# Reviewing a nanobody against Alicyclobacillus thioredoxin 1

A loop glutamine is the landmark of this site on thioredoxin 1 from Alicyclobacillus: the starting nanobody reaches it with all three CDRs, while also lying against a neighboring helix. Every structure and binding effect described here is computed, and none is measured.

Target sequence: MTELQCITSENVSVLAVKHSHLFLLADADWCEASQLFRKVVDEVRKECPDQFFWACIQADKEEDFCNRYGVQAVPSLLIFLQGSLFRRMVGYKSKEDLISQLADVWIQ

Starting nanobody: QVQLVESGGALVQPGGSLRLSCAASGFTVSSYLMRWYRQAPGKEREWVAGMAAGEGRTSYEDSVKGRFTISRDDARNTVYLQMNSLKPEDTAVYYCNVNARRQYWGQGTQVTVSS

This is the structural model for those sequences.
Amino acid sequence: MTELQCITSENVSVLAVKHSHLFLLADADWCEASQLFRKVVDEVRKECPDQFFWACIQADKEEDFCNRYGVQAVPSLLIFLQGSLFRRMVGYKSKEDLISQLADVWIQ
Amino acid sequence: QVQLVESGGALVQPGGSLRLSCAASGFTVSSYLMRWYRQAPGKEREWVAGMAAGEGRTSYEDSVKGRFTISRDDARNTVYLQMNSLKPEDTAVYYCNVNARRQYWGQGTQVTVSS
């Protein structure tokens, strides 16, 4: 399993239209909740289909991204489907909670 | 049933233009992310362009930006790829793609750019 790829605001626009399913973790290195949630995300993505694309973005360094997608807090998980933002999940979630909240996306 | 049929591939000289078509049935093209891929001999299939569902925001692989344009005719349920300023490295089989519960691919259309 590869390290979660870190991307920039410019990359989000391309990746959202390149992949039918994009899961984007907005986090910050200084935020303890973000550090903990990144570990949960790493565990969850191991159980996902390979064609789901996962990435992270440093929200504290990518102001354009946060303004465009309404990200006001970290951690946040943004789910893009079919080229458009489908869901934004704010705050830390346990592995079980995250899996439960992805169930309708997962089945698609 | 979902079906994608590409057409418009041809042999053209460098600097030439082509328009590819992808006729879709079994779904509405405006409701899904529509993508073009290409595969040159001996290489992996690579993404070329995409058009998002709804308002249809587009994006392109760096090597084709400014030369290729993806578009959509919702009344005809058809997606296009306008290819201008063609180069020998654009030679490939071009595929239309959609992910609607699963991946669907057309059979492809051959584009050859050669003098």
């Amino acid at each position: 399993m590869t390290e979660l790829q870190c991307i920039t605001s410019e990359n989000v626009s391309v990746l959202a239209v390149k992949h039918s399913h994009l899961f984007l973790l907005a986090d910050a290195d200084w935020c303890e909740a973000s550090q903990l949630f990144r570990k949960v995300v790493d565990e969850v993505r191991k159980e996902c289909p390979d064609q789901f694309f996962w990435a992270c973005i440093q929200a504290d360094k990518e102001e354009d991204f946060c303004n465009r997608y309404g990200v006001q807090a970290v951690p946040s998980l943004l789910i893009f489907l079919q080229g458009s933002l489908f869901r934004r999940m704010v705050g830390y979630k346990s592995k079980e909670d995250l899996i439960s909240q992805l169930a309708d996306v997962w089945i698609q | 049933q979902v079906q994608l049929v590409e057409s418009g591939g041809a042999l053209v000289q460098p600097g030439g233009s082509l328009r590819l078509s992808c006729a879709a049935s079994g779904f509405t093209v405006s409701s899904y992310l529509m993508r073009w891929y290409r595969q040159a001999p001996g290489k992996e299939r690579e993404w070329v362009a995409g058009m998002a569902a709804g308002e249809g925001r587009t994006s392109y692989e760096d090597s084709v930006k400014g030369r290729f344009t993806i578009s959509r005719d919702d009344a005809r349920n058809t997606v296009y790829l306008q290819m201008n300023s063609l180069k020998p490295e654009d030679t490939a089989v071009y595929y239309c793609n959609v992910n609607a519960r699963r991946q669907y691919w057309g059979q492809g259309t051959q584009v050859t750019v050669s003098s």

Numbering is sequential along each chain and follows no antibody scheme. The glutamine is target Q82, which hydrogen-bonds with the backbone of binder L33, A53 and N99. Binder W47 and R57 meet the helix around target S13 to K18. Each mutant is built on, and compared with, the working design, meaning the best one so far.

## 1. R35Y

With R35Y in the sequence, predicted affinity is far lower. Binder R35, in CDR1, hydrogen-bonds to the backbone of target K18, but the tyrosine mutant has no reliable placement on the target. A rigid ring may be too bulky for space that a flexible arginine can thread through.

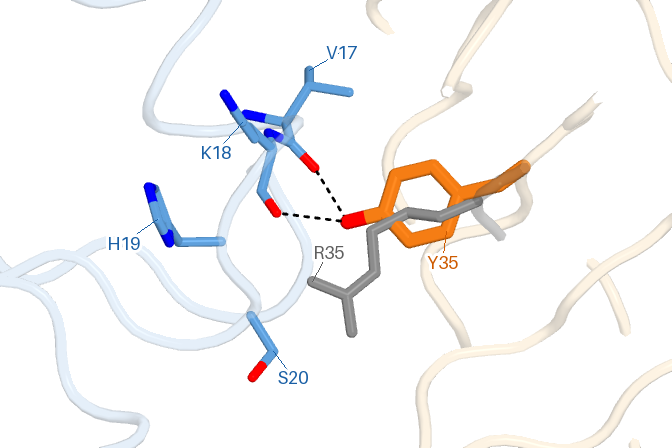
R35Y beside target V17, K18, H19 and S20, with the old side chain gray, the new one orange and target residues blue. In every panel, a dashed line is a polar contact in that particular model; only those that persist from model to model count as bonds in the text.

## 2. A52S

The A52S mutant probably binds about as well as the working design, by the prediction. Alanine and serine at this CDR2 position both rest against target G83. The hydroxyl seems to fit without gaining anything, so alanine stays.

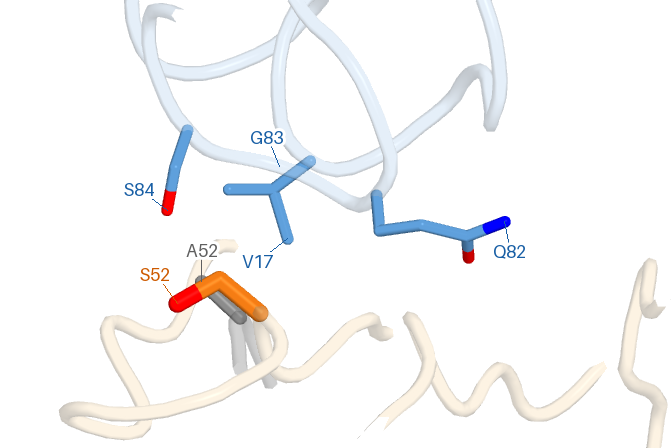
A52S with target V17, Q82, G83 and S84.

## 3. R35L

Taken alone, R35L may well leave predicted binding as tight as before. Leucine gives up the hydrogen bond to the backbone of target K18 and packs against that residue instead. The bond therefore looks replaceable, which suggests that tyrosine's difficulty is its shape. Arginine is retained.

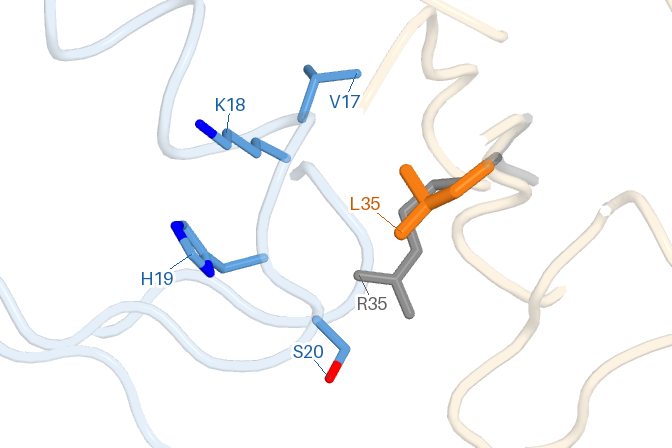
R35L with target V17, K18, H19 and S20.

## 4. Y32L/R35Y

The computed effect of Y32L/R35Y on binding is strongly unfavorable. These CDR1 residues ordinarily contact target Q82 and K18, respectively, and the double mutant finds no dependable pose. R35Y does comparable damage alone, so the effect of leucine at 32 cannot be read from this pair.

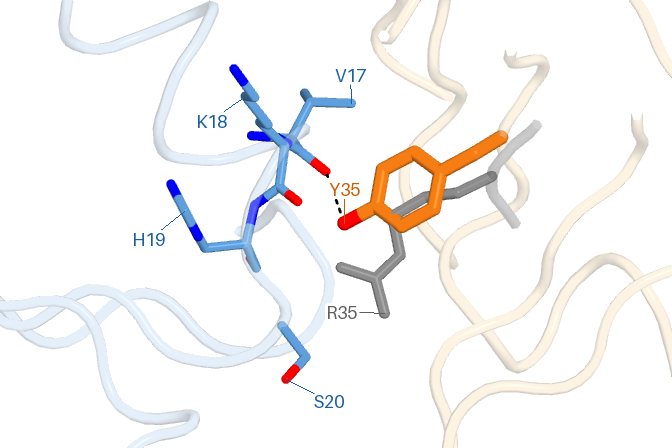
The R35Y mutation of this pair, with target V17, K18, H19 and S20.

## 5. Y32G

According to the prediction, Y32G binds far worse than the working design. Binder Y32 lies against target Q82, and with glycine the complex is no longer modelled convincingly. Removing the side chain takes away that packing surface and may also loosen CDR1.

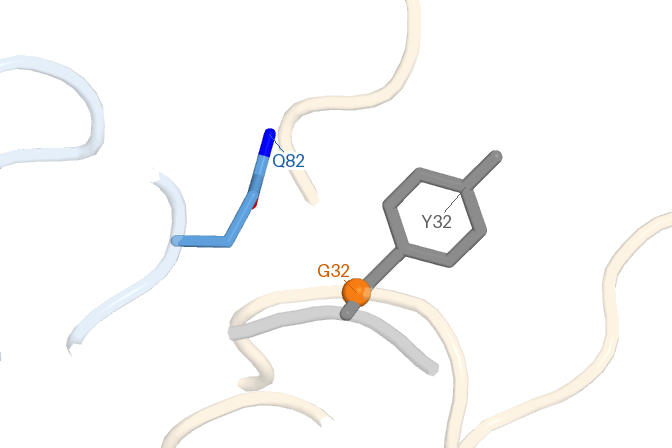
Y32G next to target Q82.

## 6. S59T

In this model, S59T appears to leave the nanobody much worse at binding. Binder S59, in CDR2, touches V17 on the target helix, whereas threonine yields no trustworthy pose. The mutation adds only a methyl group, so branching next to the backbone may be awkward here, though the contacts do not establish why.

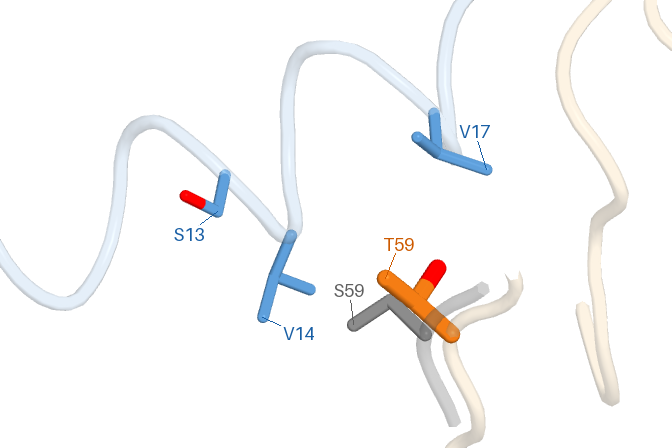
S59T facing target S13, V14 and V17.

## 7. L33H

Once L33H is introduced, affinity is expected to be far lower. Binder L33, in CDR1, nestles among target V17, S20 and Q82, and the histidine mutant cannot be placed with confidence. A flat, polar ring is plausibly a poor substitute for leucine against the valine's methyl groups.

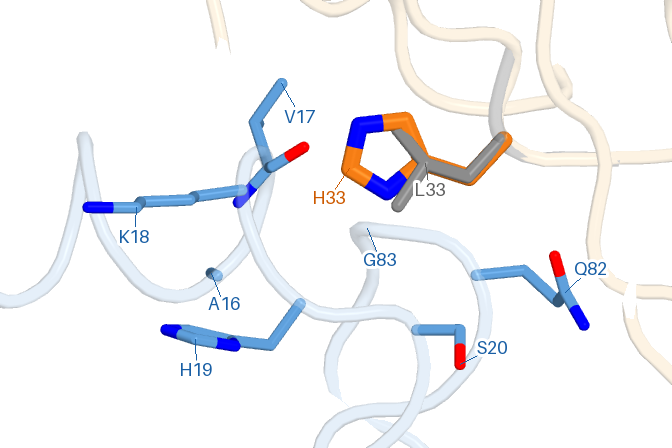
L33H laid onto the earlier design's pose, with target V17, S20, Q82 and G83.

## 8. A52P

The A52P mutant probably binds worse, as modelled. Proline keeps alanine's contact with target G83 and also reaches V17. That extra contact evidently does not pay, perhaps because proline constrains the backbone just before binder A53, which hydrogen-bonds with target Q82.

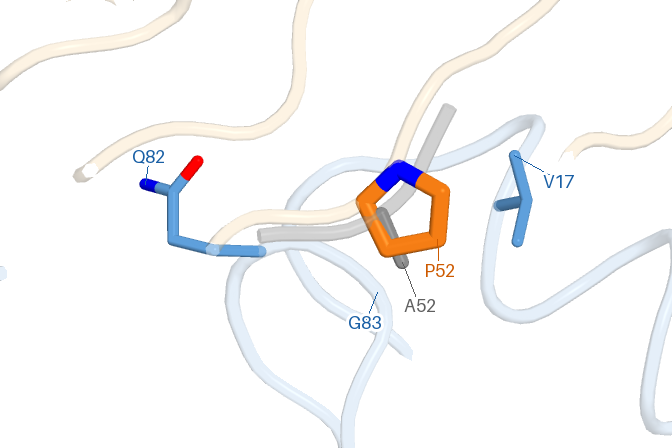
A52P with target V17, Q82 and G83.

## 9. L33M

On its own, L33M may well weaken predicted binding. Leucine's packing against target V17, S20 and Q82 gives way to an uncertain pose, although the penalty is milder than with histidine. Methionine is hydrophobic too, so leucine's compact, branched shape seems to matter as well.

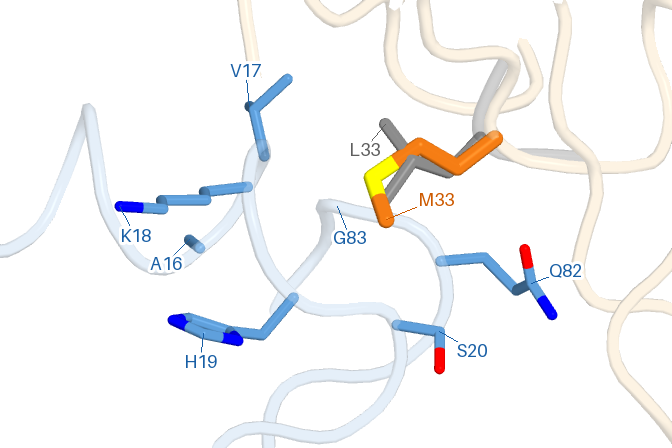
L33M among target V17, S20, Q82 and G83.

## 10. L33N/S59F

For L33N/S59F, the predicted effect on binding is very unfavorable. Both original residues touch target V17, and no credible pose remains after the change. Asparagine brings an amide to a hydrophobic contact, while phenylalanine greatly enlarges a small residue. Either or both could be responsible.

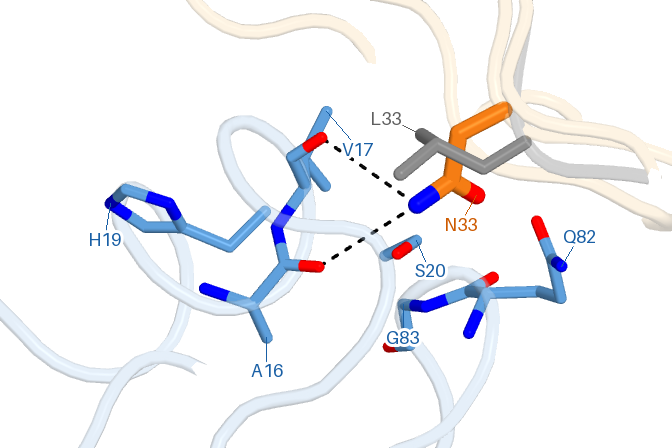
The L33N mutation of this pair, with target V17, S20, Q82 and G83.

## 11. L33F/N99D

The prediction has L33F/N99D binding far worse than the working design. Binder L33 and N99, the latter in CDR3, both contact target S20 and Q82, and N99 hydrogen-bonds to S20. The mutant's placement is unreliable. Crowding at 33 and a partly buried charge at 99 are plausible causes that this pair cannot separate.

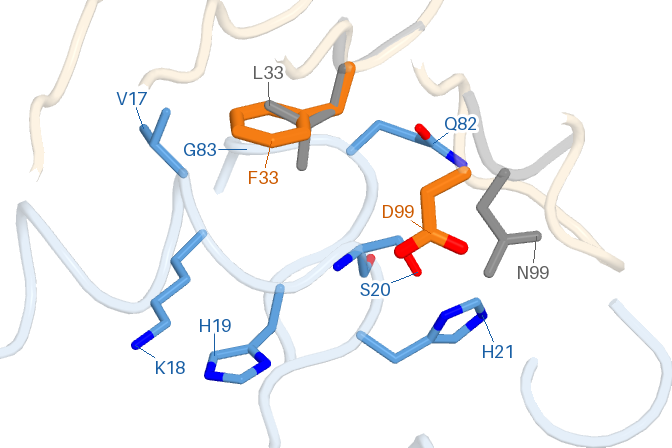
L33F/N99D laid onto the earlier design's pose, with target V17, S20, H21 and Q82.

## 12. N99F

In the model, N99F appears to make the nanobody a better binder. Phenylalanine loses the hydrogen bond to target S20 but still packs there and keeps the backbone bond to Q82. It also extends to target H21, Q51, F52 and Q108. Covering this broader patch probably outweighs the lost polar contact. N99F joins the working design.

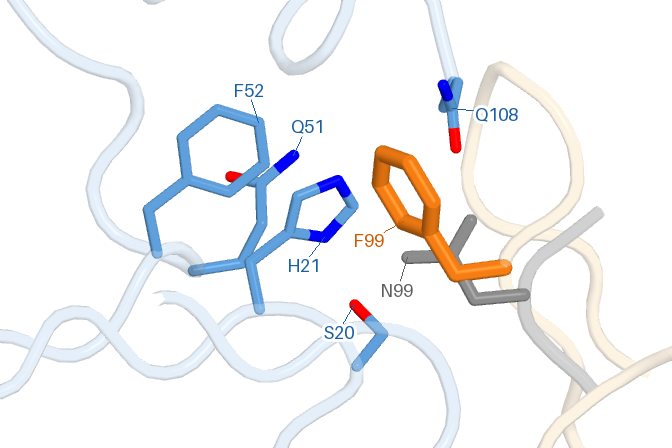
N99F with target S20, H21, Q51, F52 and Q108.

## 13. F99I

With F99I in place, computed affinity is lower. Isoleucine holds on to target S20 and the backbone bond to Q82 but no longer reaches H21, Q51, F52 or Q108. Binder R57 also stops packing against target S13. Hydrophobicity alone seems insufficient without the ring's reach, and phenylalanine stays.

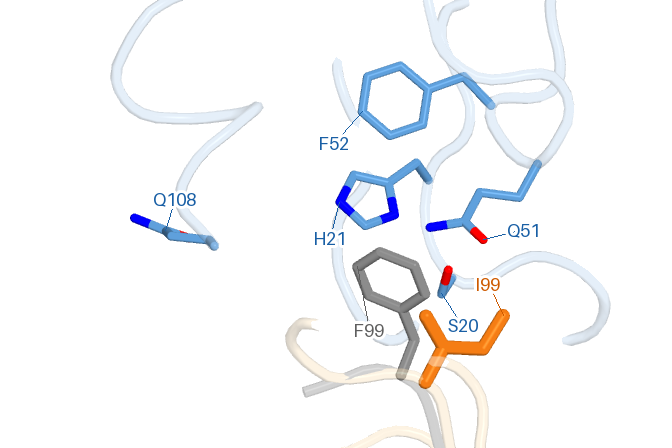
F99I with target S20, H21, Q51, F52 and Q108.

## 14. Y32R/Q103E

The Y32R/Q103E mutant is predicted to bind better. Arginine packs against target Q82 as tyrosine does, presumably through its long aliphatic stem. Binder position 103, in CDR3, has no persistent target contact as either glutamine or glutamate. These contacts do not explain the gain, and neither mutation can be credited alone. Both are carried forward.

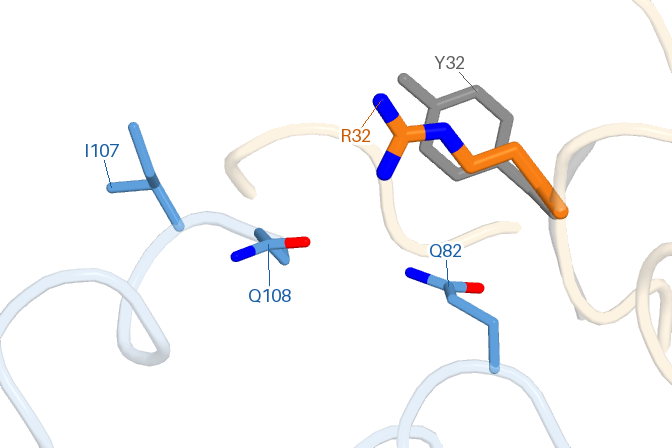
The Y32R mutation of this pair, with target Q82, I107 and Q108.

## 15. A52S

Taken alone on the updated working design, A52S may well leave predicted affinity about where it is. Serine again matches alanine's contact with target G83. Binder R57 loses its hydrogen bond to the backbone of target S13, at no evident net cost. Alanine remains.

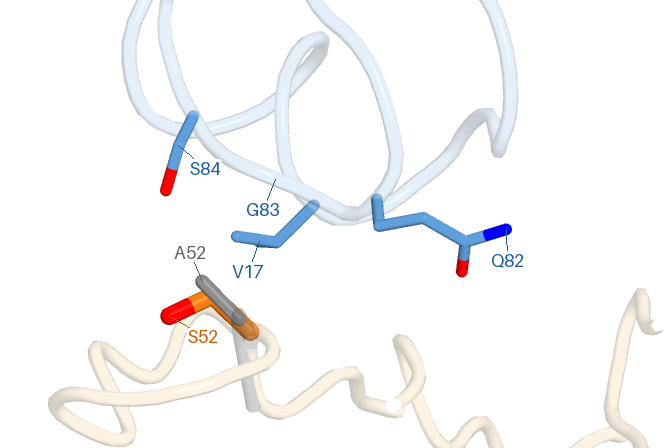
A52S with target V17, Q82, G83 and S84.

## 16. R32N

The modelled effect of R32N on binding is strongly unfavorable. Where arginine lies against target Q82, asparagine only grazes it. Together with the glycine mutant, this suggests that binder position 32 needs a side chain long enough to cover the glutamine.

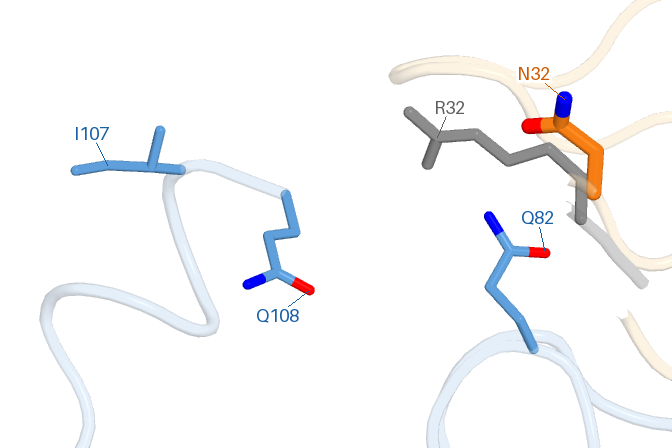
R32N with target Q82, I107 and Q108.

## 17. S59D

According to the prediction, S59D binds better than the working design. By this stage binder S59 only brushes target S13, V14 and V17, whereas aspartate settles against V14. It may supply a little more reach without threonine's branch next to the backbone. No salt bridge appears, so the role of its charge is unclear. S59D is adopted.

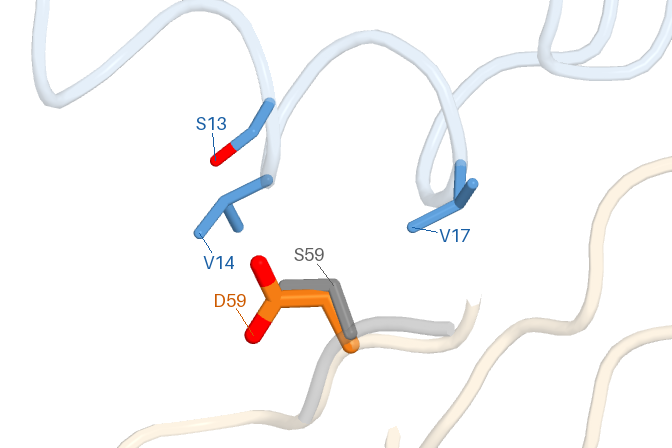
S59D facing target S13, V14 and V17.

## 18. D59F

In this model, D59F appears to leave the nanobody far worse at binding. Phenylalanine spreads over target S13, V14 and V17, where aspartate packs only against V14. However, binder L33 loses contact with target S20, and binder R57 loses its hydrogen bond to the backbone of target S13. The ring probably wedges the partners out of alignment, and aspartate is kept.

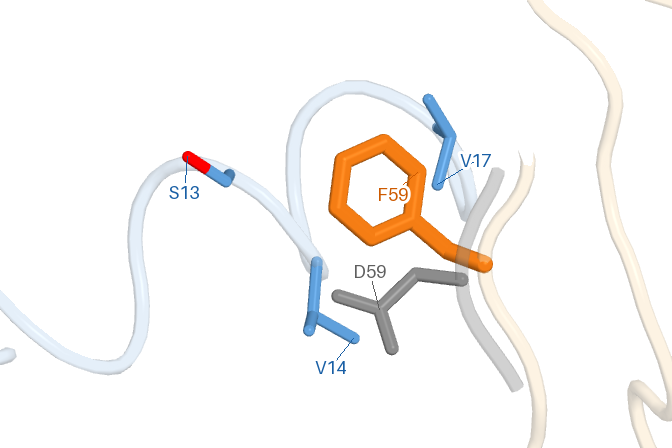
D59F facing target S13, V14 and V17.

## The resulting design

The best design overall carries Y32R/S59D/N99F/Q103E. It is predicted to bind far better than the starting nanobody, and its interface is modelled with confidence.

Final nanobody: QVQLVESGGALVQPGGSLRLSCAASGFTVSSRLMRWYRQAPGKEREWVAGMAAGEGRTDYEDSVKGRFTISRDDARNTVYLQMNSLKPEDTAVYYCNVFARREYWGQGTQVTVSS

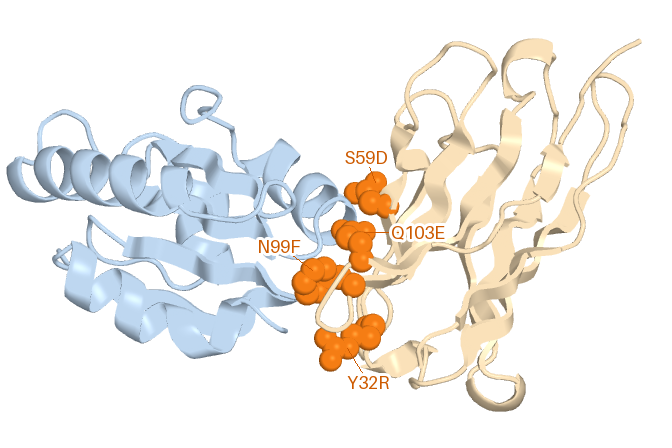
The whole final complex, with the target pale blue, the binder pale orange and the side chains that differ from the start shown as orange spheres.

## What this target wants from a binder

The predictions favor an interface centered on target Q82, held by the backbone of binder residues 33, 53 and 99. Around it, they favor leucine at 33 against target V17 and S20, and a long side chain, arginine or tyrosine, at 32. Phenylalanine is preferred at 99, where it covers target S20, H21, Q51 and Q108 in the final model. Binder 52 suits alanine or serine against target G83.

Along the helix, the predictions favor aspartate at binder 59 against target V14, and accept arginine or leucine at 35 beside target K18. Framework W47 packs against target V14, V17 and K18, while binder R57 and R101 hydrogen-bond to the backbone of target S13 and I107, respectively. These positions are untested, and R57 sits near the like charge of target R68.

The models argue against glycine or asparagine at binder 32, histidine or methionine at 33, tyrosine at 35, proline at 52, threonine or phenylalanine at 59, and isoleucine at 99. Added bulk is favored where there seems to be room for it, as at 99, and disfavored where it appears to displace existing contacts, as at 59.